The target is a DUF1905 domain-containing protein from Alphaproteobacteria, possibly a single domain of it.

Target sequence: MRHSDPMAQFRFEAKVIYWRGPSPFFFVPIPLQHSEEIRRISKVVTYGWGMIPVEAVIGGVVFSTSLFPKNETYLLPLKTNVRRKINVTADDTVSVDMTVHSGAPK

Its site combines strands, loops and a helical stretch. The binder is an 85-residue helical minibinder.

Starting binder sequence: SEEDEEEVDHIERGLLTIFKKILMAREKLRVSRRVRRKFRRLLKRPARIAKMIERREDVRRIRRRYDRLYRAYMRTLREVIRENQ

Computed backbone of the complex, before any changes:
């Protein structure tokens, strides 16, 4: 995945959640304060279906994904291969270094 | 096996995308009771696929289940779109 220009950077701690509801995935919820900032820039950074591209680092593992909107916040999905490399599960606290990139990849 | 890991990653990306589409449809569009029931039934399937991925089952088996789910979801999403035209 080619990276576009960085639009914002965030560092935060949060607890990994497992969304047992309609789709059973692991997420890191993004704090409301950061989610509000991400929403303000989202028109500039999104592509197709409101996708917000990010690059994240957790536990030294670098990965790219897109944010998942939920209510007033965003969730950072942890796909299975990434979750295993980080070695985390629900209720574990992680430190996240996240960069929001501009929309379409170059 | 590296090709298998890439295929599983693609499938998981697809599952997340389908899930986003359902949530956006429920927020932005009118969803009939019948369609809501269909979504509830279909959403039980991702747990099975996620478990297969976790257990590192045969990727062809995982792909087959994902394809069936994808087609069922797309049919239901098209129904929602038609109901909102």
């Amino acid at each position: 995945m080619r990276h576009s220009d960085p639009m914002a950077q965030f560092r935060f701690e949060a607890k990994v959640i497992y969304w047992r509801g309609p789709s059973p995935f692991f997420f890191v919820p993004i704090p409301l304060q950061h989610s509000e900032e991400i929403r303000r820039i989202s028109k500039v950074v999104t592509y197709g279906w409101g996708m917000i591209p990010v690059e994240a680092v957790i536990g030294g593992v670098v990965f790219s994904t897109s944010l998942f909107p939920k209510n007033e916040t965003y969730l950072l999905p942890l796909k299975t291969n990434v979750r295993r490399k980080i070695n985390v599960t629900a209720d574990d606290t992680v430190s996240v270094d996240m960069t929001v990139h501009s929309g379409a990849p170059k | 096996s590296e090709e298998d890991e890439e295929e599983v990653d693609h499938i998981e990306r697809g599952l997340l995308t389908i899930f986003k589409k359902i949530l956006m449809a429920r927020e932005k569009l009118r969803v009939s009771r019948r369609v809501r029931r269909k979504f509830r039934r279909l959403l039980k399937r991702p747990a099975r696929i996620a478990k297969m991925i976790e257990r590192r089952e045969d990727v062809r088996r995982i792909r087959r289940r994902y394809d069936r789910l994808y087609r069922a979801y797309m049919r239901t999403l098209r129904e929602v779109i038609r109901e909102n035209q």

The target presents aromatic side chains (Trp19, Phe25, Phe27, Trp49, Phe68), a Pro22-Ser23-Pro24 loop, polar residues (Thr65, Ser66, Thr80, Asn81) and positive charges (Lys79, Arg83, Arg84). All structures and binding outcomes here are computed predictions, not measurements. Each trial edits the best design so far, called the parent sequence, and its edits carry forward only if predicted binding improves.

## Trial 1: Ile53Glu

Binder Ile53, in helix 2, rests against target Thr80. In the computational screen, Ile53Glu is predicted to weaken binding. The variant cannot be placed reliably on the target, so its contacts are unknown. A charged group may be a poor substitute for this nonpolar contact.

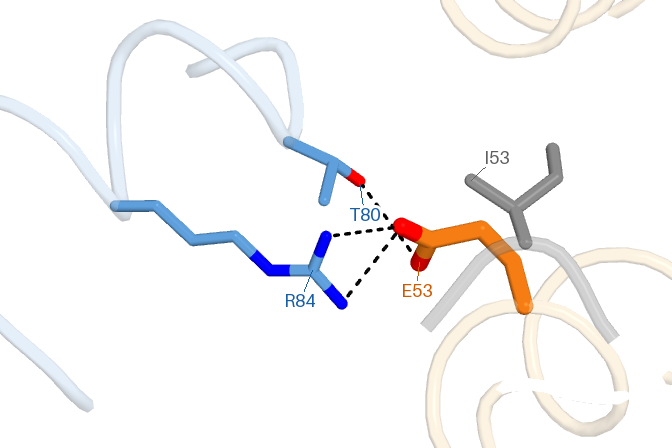
Ile53Glu near target Thr80 and Arg84, with the old side chain gray, the new one orange and target residues blue. In every panel, a dashed line is a polar contact in that particular model; the text goes by what most predictions agree on, which may be fewer bonds.

## Trial 2: Leu15Val and Phe19Tyr

In binder helix 1, Leu15 touches target Phe25, while Phe19 meets target Trp19, Pro22, Ser23 and Phe68. The pair's predicted consequence for complex formation is a loss. No dependable model of the complex emerges. Valine's shorter reach or tyrosine's added hydroxyl could disturb the packing, but their effects cannot be separated.

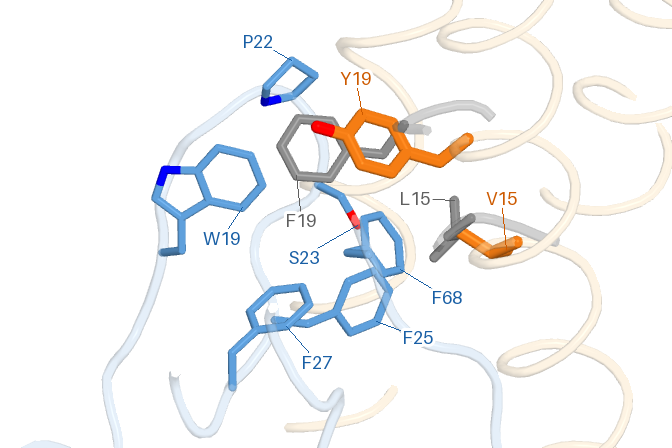
Leu15Val and Phe19Tyr with target Trp19, Pro22, Ser23, Phe25, Phe27 and Phe68.

## Trial 3: Glu12Gln

Binder Glu12, in helix 1, lies against target Lys79 and Thr80 and hydrogen-bonds to the latter's side chain and backbone. Glu12Gln seems to diminish predicted affinity. The variant's placement is uncertain, though removing a negative charge beside a lysine is a plausible cost.

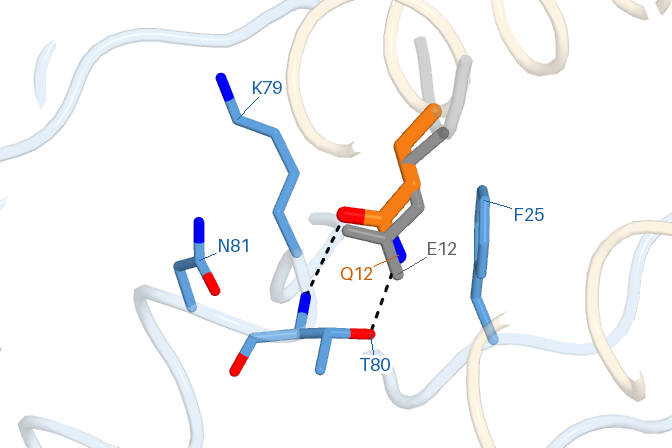
Glu12Gln with target Phe25, Lys79, Thr80 and Asn81.

## Trial 4: Arg13Ala and Lys20Tyr

In binder helix 1, Arg13 sits near the similarly charged target Lys79. Binder Lys20 touches target Met51 and Phe68 and hydrogen-bonds to the Leu67 backbone. This variant is expected to bind better, and both edits carry forward.

Binder Ala13 only grazes target Lys79. The tyrosine keeps the packing on target Met51 and Phe68 and adds Pro69, bonding to its backbone, while binder Phe19 and Leu23 lose target Phe68. Reduced repulsion and broader packing may each contribute.

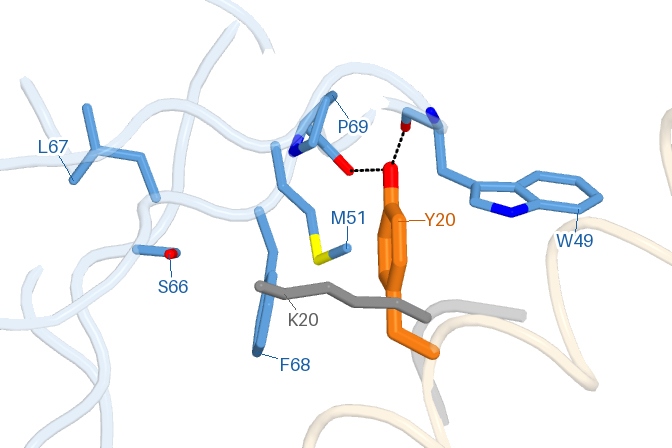
Lys20Tyr with target Met51, Leu67, Phe68 and Pro69.

## Trial 5: Ala13Glu

Binder Ala13 makes little contact with target Lys79. The screen predicts that Ala13Glu strengthens binding, so the edit joins the parent sequence. Glutamate forms a salt bridge with target Lys79, packs against Thr65, and hydrogen-bonds to Thr65 and the Ser66 backbone. It probably has both the charge and the length to engage these partners together.

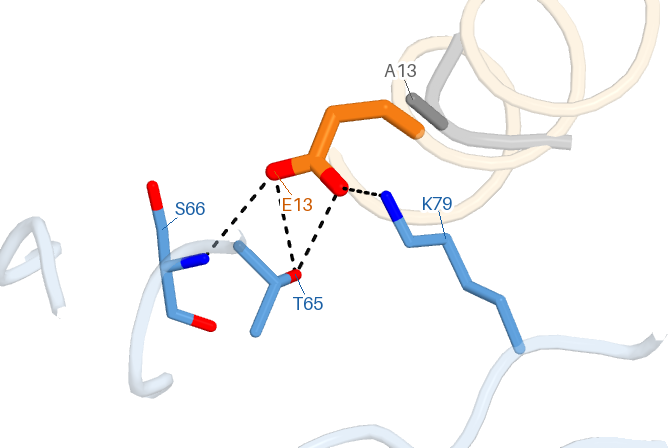
Ala13Glu with target Thr65, Ser66 and Lys79.

## Trial 6: Glu13Asn

Binder Glu13 links target Thr65, Ser66 and Lys79. For complex formation, the modelled consequence of Glu13Asn is a large loss. Asparagine touches and hydrogen-bonds to target Lys79, but the salt bridge and the other two partners are gone. It is likely unable to hold the network because it is shorter and neutral.

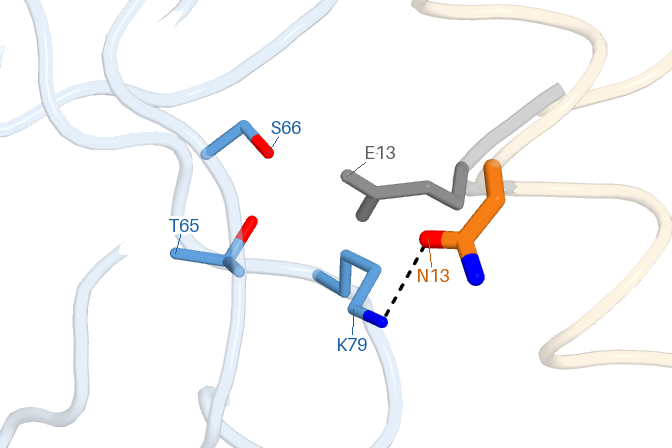
Glu13Asn with target Thr65, Ser66 and Lys79.

## Trial 7: Tyr20Met

Binder Tyr20 lies against target Met51, Phe68 and Pro69. Tyr20Met seems to leave predicted affinity about intact, so tyrosine stays. Methionine contacts target Trp19 and Phe68, and binder Lys21 gains target Met51. One set of nonpolar contacts apparently compensates for another.

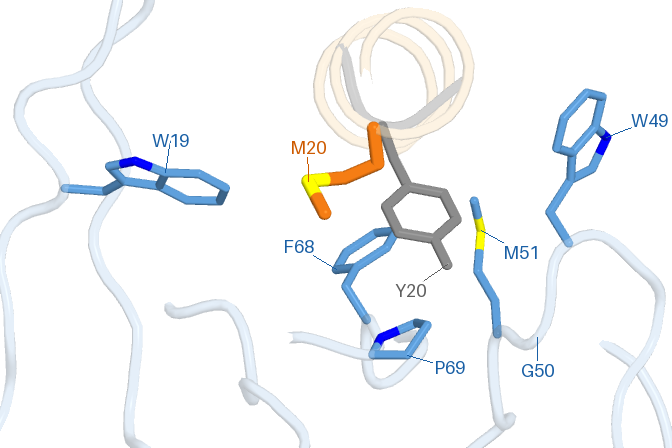
Tyr20Met with target Trp19, Met51, Phe68 and Pro69.

## Trial 8: Glu5Leu

Binder Glu5, early in helix 1, hydrogen-bonds through its backbone to target Asn81. The Glu5Leu variant is expected to bind about as well as the parent sequence. Leucine keeps the bond, presumably because it does not depend on the side chain.

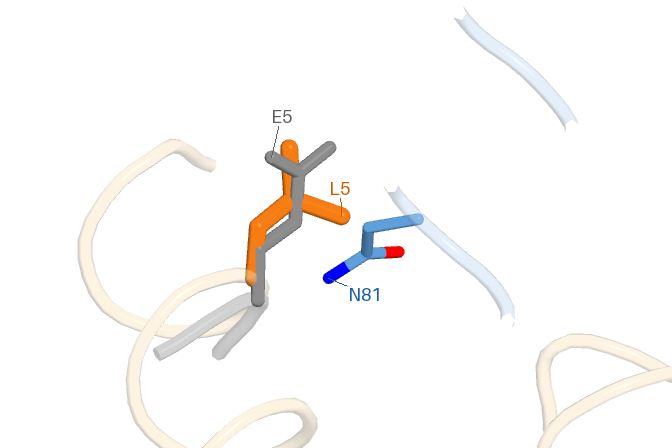
Glu5Leu beside target Asn81.

## Trial 9: Glu13Asp and Thr17His

Binder Glu13 engages target Thr65, Ser66 and Lys79, while binder Thr17, one turn along, only brushes target Met51 and Phe68. In the screen, these edits are predicted to weaken binding. Aspartate keeps the salt bridge but loses target Thr65 and Ser66, and histidine settles against target Met51. The shorter acid is a likely cause, although histidine may contribute.

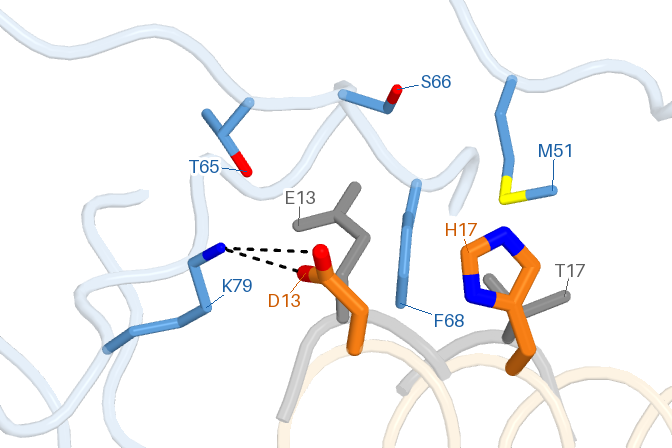
Glu13Asp and Thr17His with target Met51, Thr65, Ser66, Phe68 and Lys79.

## Trial 10: Asp9Glu

Binder Asp9, in helix 1, touches target Lys79 and forms a salt bridge with it. The computed effect of Asp9Glu on complex formation is a loss. Glutamate makes the same interactions, so the contacts do not explain the result.

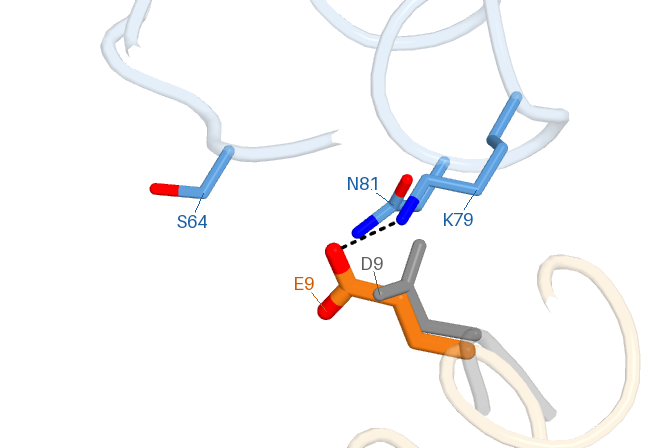
Asp9Glu with target Ser64, Lys79 and Asn81.

## Trial 11: Glu12Asp and Glu13Asp

Both binder glutamates contact target Lys79, the first also bonding to target Thr80 and the second to Thr65 and Ser66. Shortening both seems to diminish predicted affinity sharply.

Binder Asp12 loses the hydrogen bond to the target Thr80 side chain, and binder Asp13 retains only the salt bridge. Packing also lapses between binder Asp9 and target Lys79, and between binder Leu16 and target Phe27. Charge is unchanged, which suggests that reach matters, though neither edit is isolated.

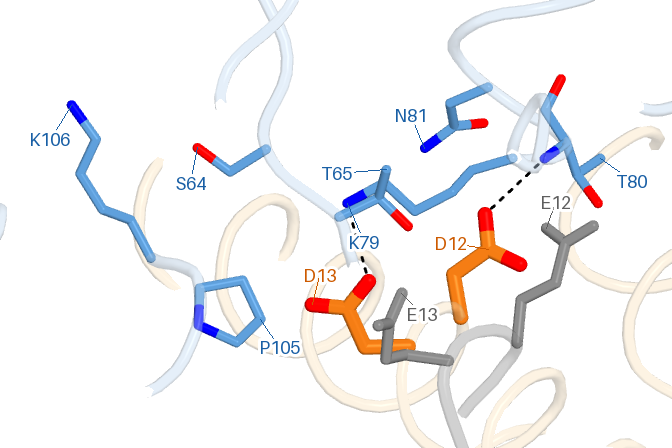
Glu12Asp and Glu13Asp with target Thr65, Lys79, Thr80 and Asn81.

## Trial 12: Glu12Gln

This edit recurs in a parent sequence that now carries Glu13 and Tyr20, with binder Glu12 still against target Lys79 and Thr80. The variant is expected to bind worse.

Glutamine keeps both hydrogen bonds to target Thr80 but trades Lys79 for Phe25. Binder Asp9 gives up its salt bridge and engages target Asn81, and binder Leu16 also loses target Lys79. The charge at position 12 may help hold this part of the helix around the lysine.

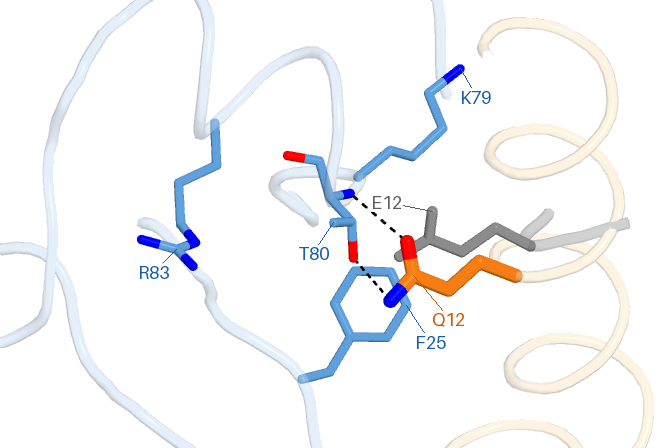
Glu12Gln with target Phe25, Lys79, Thr80 and Arg83.

## Trial 13: Arg56Gly and Asn84Gln

Binder Arg56, in a loop, touches target Arg84 despite their like charges. Binder Asn84, in helix 3, has no lasting target contact. The screen predicts essentially unchanged binding for the pair. Glycine scarcely reaches the target arginine, and glutamine remains uninvolved. Lost packing may offset any relief from repulsion.

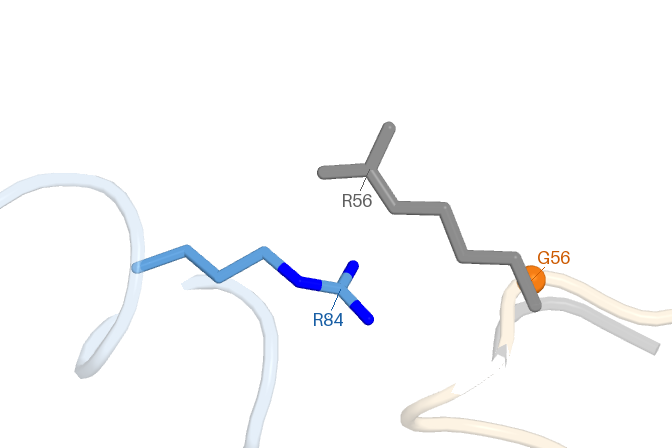
Arg56Gly beside target Arg84.

## Trial 14: Glu54Ala

Binder Glu54, in helix 2, uses its backbone to hydrogen-bond to target Arg84. Glu54Ala makes no appreciable difference to modelled complex formation. Alanine preserves that bond, suggesting that the acidic side chain adds little in this parent sequence.

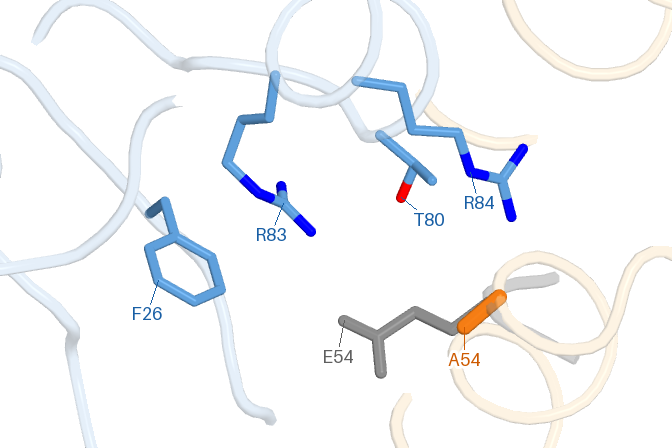
Glu54Ala with target Phe26, Thr80, Arg83 and Arg84.

## Trial 15: Phe19Met

Binder Phe19 rests on target Trp19, Ser23 and Phe25. Phe19Met seems to enhance predicted affinity and carries forward. Methionine keeps all three partners and adds target Pro22, which binder Leu23 now touches too. A flexible nonpolar chain may follow this loop more closely than a rigid ring.

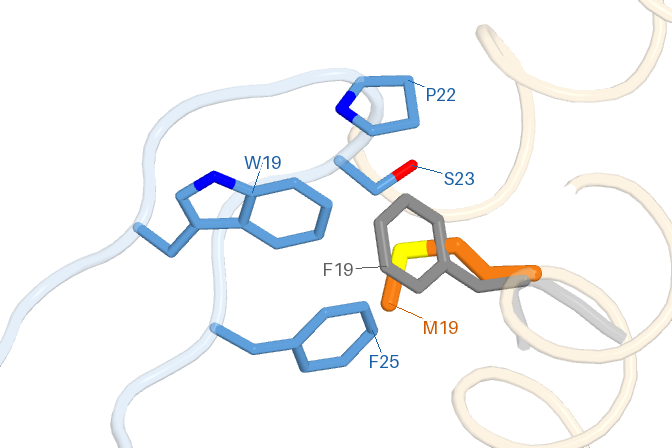
Phe19Met with target Trp19, Pro22, Ser23 and Phe25.

## Trial 16: Glu13Lys

Binder Glu13 hydrogen-bonds to target Thr65 and Ser66 and pairs with Lys79. With Glu13Lys, the design is expected to bind worse. The new lysine loses that network and hardly contacts target Lys79, while binder Met19 exchanges target Trp19 for Phe68. The result is consistent with a preference for a long acidic side chain here.

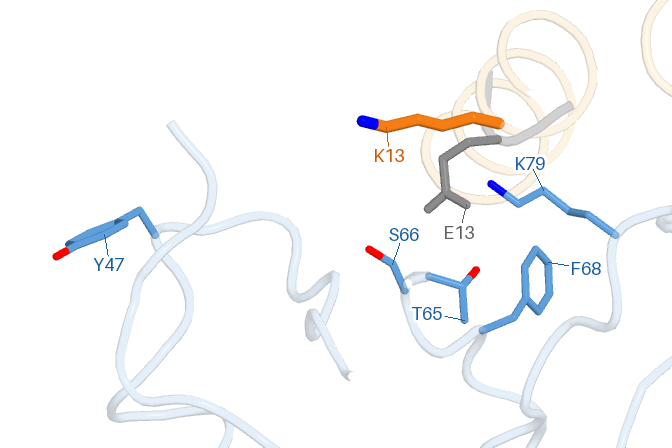
Glu13Lys with target Thr65, Ser66, Phe68 and Lys79.

## Trial 17: Leu43Glu, Ala47Ile and Glu54Arg

Along binder helix 2, Leu43 contacts target Pro22 and Ser23, and Ala47 touches target Pro24. Binder Glu54 now forms a salt bridge with target Arg83 alongside its backbone bond to Arg84. In the screen, the three edits are predicted to weaken binding greatly.

Binder Ile47 still meets target Pro24, but the other two new residues make only glancing contacts. Placing a charge by a proline, adding bulk, or bringing arginine near other arginines could each be costly.

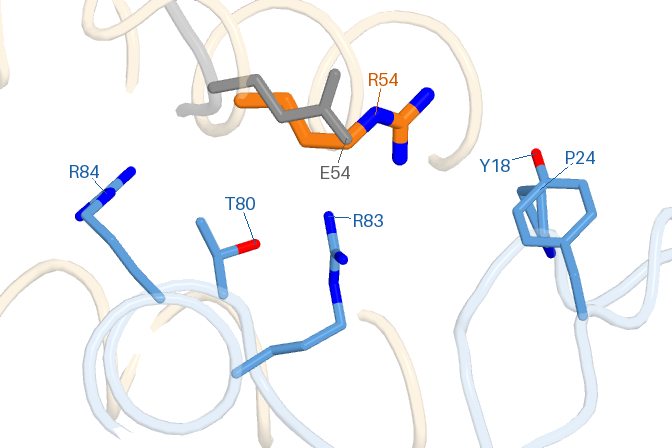
Glu54Arg with target Tyr18, Pro24, Thr80, Arg83 and Arg84.

## Trial 18: Tyr20Phe, Pro46Ile and Lys51Tyr

Binder Tyr20 contacts target Trp49, Met51, Phe68 and Pro69, hydrogen-bonding to the Trp49 backbone. In binder helix 2, Pro46 skims target Ser23 and Lys51 has no persistent partner. The predicted consequence for complex formation is a gain, and all three edits are kept.

Binder Phe20 sits against target Trp19, Phe27 and Phe68. Binder Ile46 reaches target Phe25, binder Tyr51 meets target Pro24, and binder Ala50 gains both partners. Wider nonpolar packing probably helps, and replacing proline may steady the helix, but no single edit can be credited.

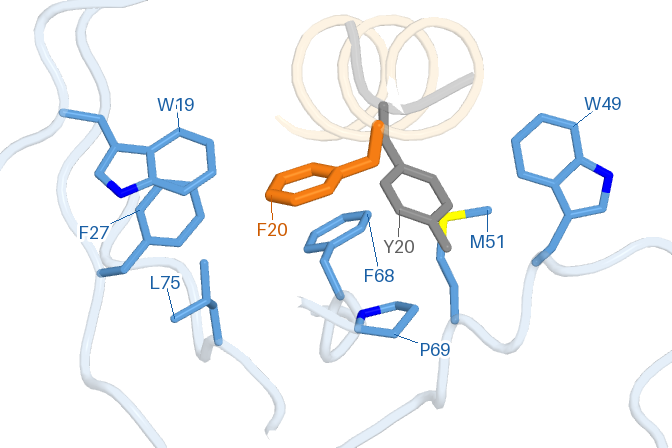
Tyr20Phe with target Trp19, Phe27, Trp49, Met51, Phe68 and Pro69.

## Trial 19: Glu13Asp, Lys21His and Tyr51Leu

Binder Glu13 holds target Thr65, Ser66 and Lys79. Binder Lys21, in helix 1, lies on target Trp49 and Met51, and binder Tyr51 on target Pro24. Together the edits seem to diminish predicted affinity.

Aspartate keeps only target Lys79, histidine only target Trp49, and leucine still touches target Pro24. The missing hydrogen bonds at position 13 are a plausible cause, though the other edits may share the cost.

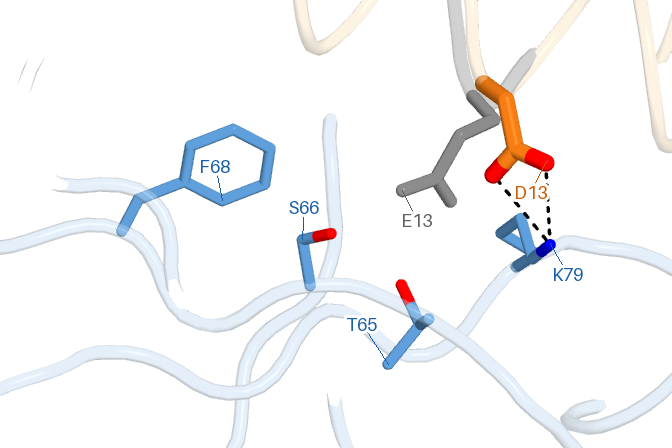
Glu13Asp with target Thr65, Ser66, Phe68 and Lys79.

## What the predictions favor

The best design is that of trial 18, with a confidently modelled interface and far better predicted binding than the start. Its net edits are Arg13Glu, Phe19Met, Lys20Phe, Pro46Ile and Lys51Tyr.

Final binder sequence: SEEDEEEVDHIEEGLLTIMFKILMAREKLRVSRRVRRKFRRLLKRIARIAYMIERREDVRRIRRRYDRLYRAYMRTLREVIRENQ

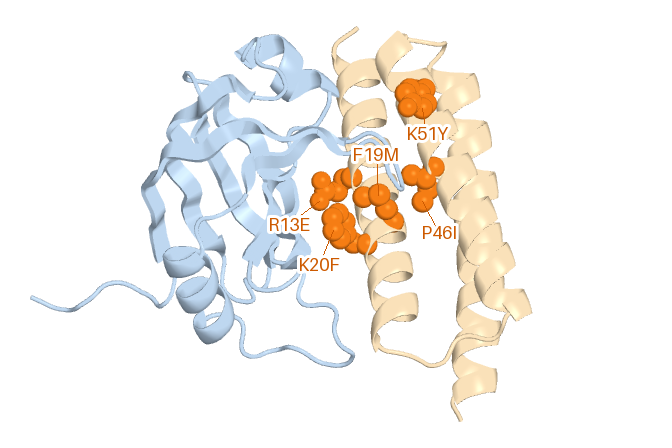
The final complex, with the target pale blue, the binder pale orange and side chains that differ from the start as orange spheres.

The predictions favor acids of particular lengths around target Lys79: aspartate at binder position 9 and glutamate at 12 and 13, where they also hydrogen-bond to target Thr80, Thr65 and Ser66. Beside them, binder Leu15, Leu16, Met19 and Phe20 cover the target's aromatic patch. Methionine is preferred to phenylalanine at 19, while 20 accepts more than one large, mostly nonpolar side chain. In binder helix 2, Leu43, Ile46, Ala50 and Tyr51 cover the target from Pro22 to Phe25, though support for these comes from contacts and combined edits. Binder positions 5, 54 and 56 tolerate leucine, alanine and glycine, respectively.

The models disfavor lengthening binder Asp9, neutralizing Glu12 or Glu13, reversing the charge at 13, and putting glutamate at 53. On the less direct evidence of combined edits, they also disfavor shortening Glu12, Glu13 or Leu15, and placing tyrosine at 19, an acid at 43 or arginine at 54.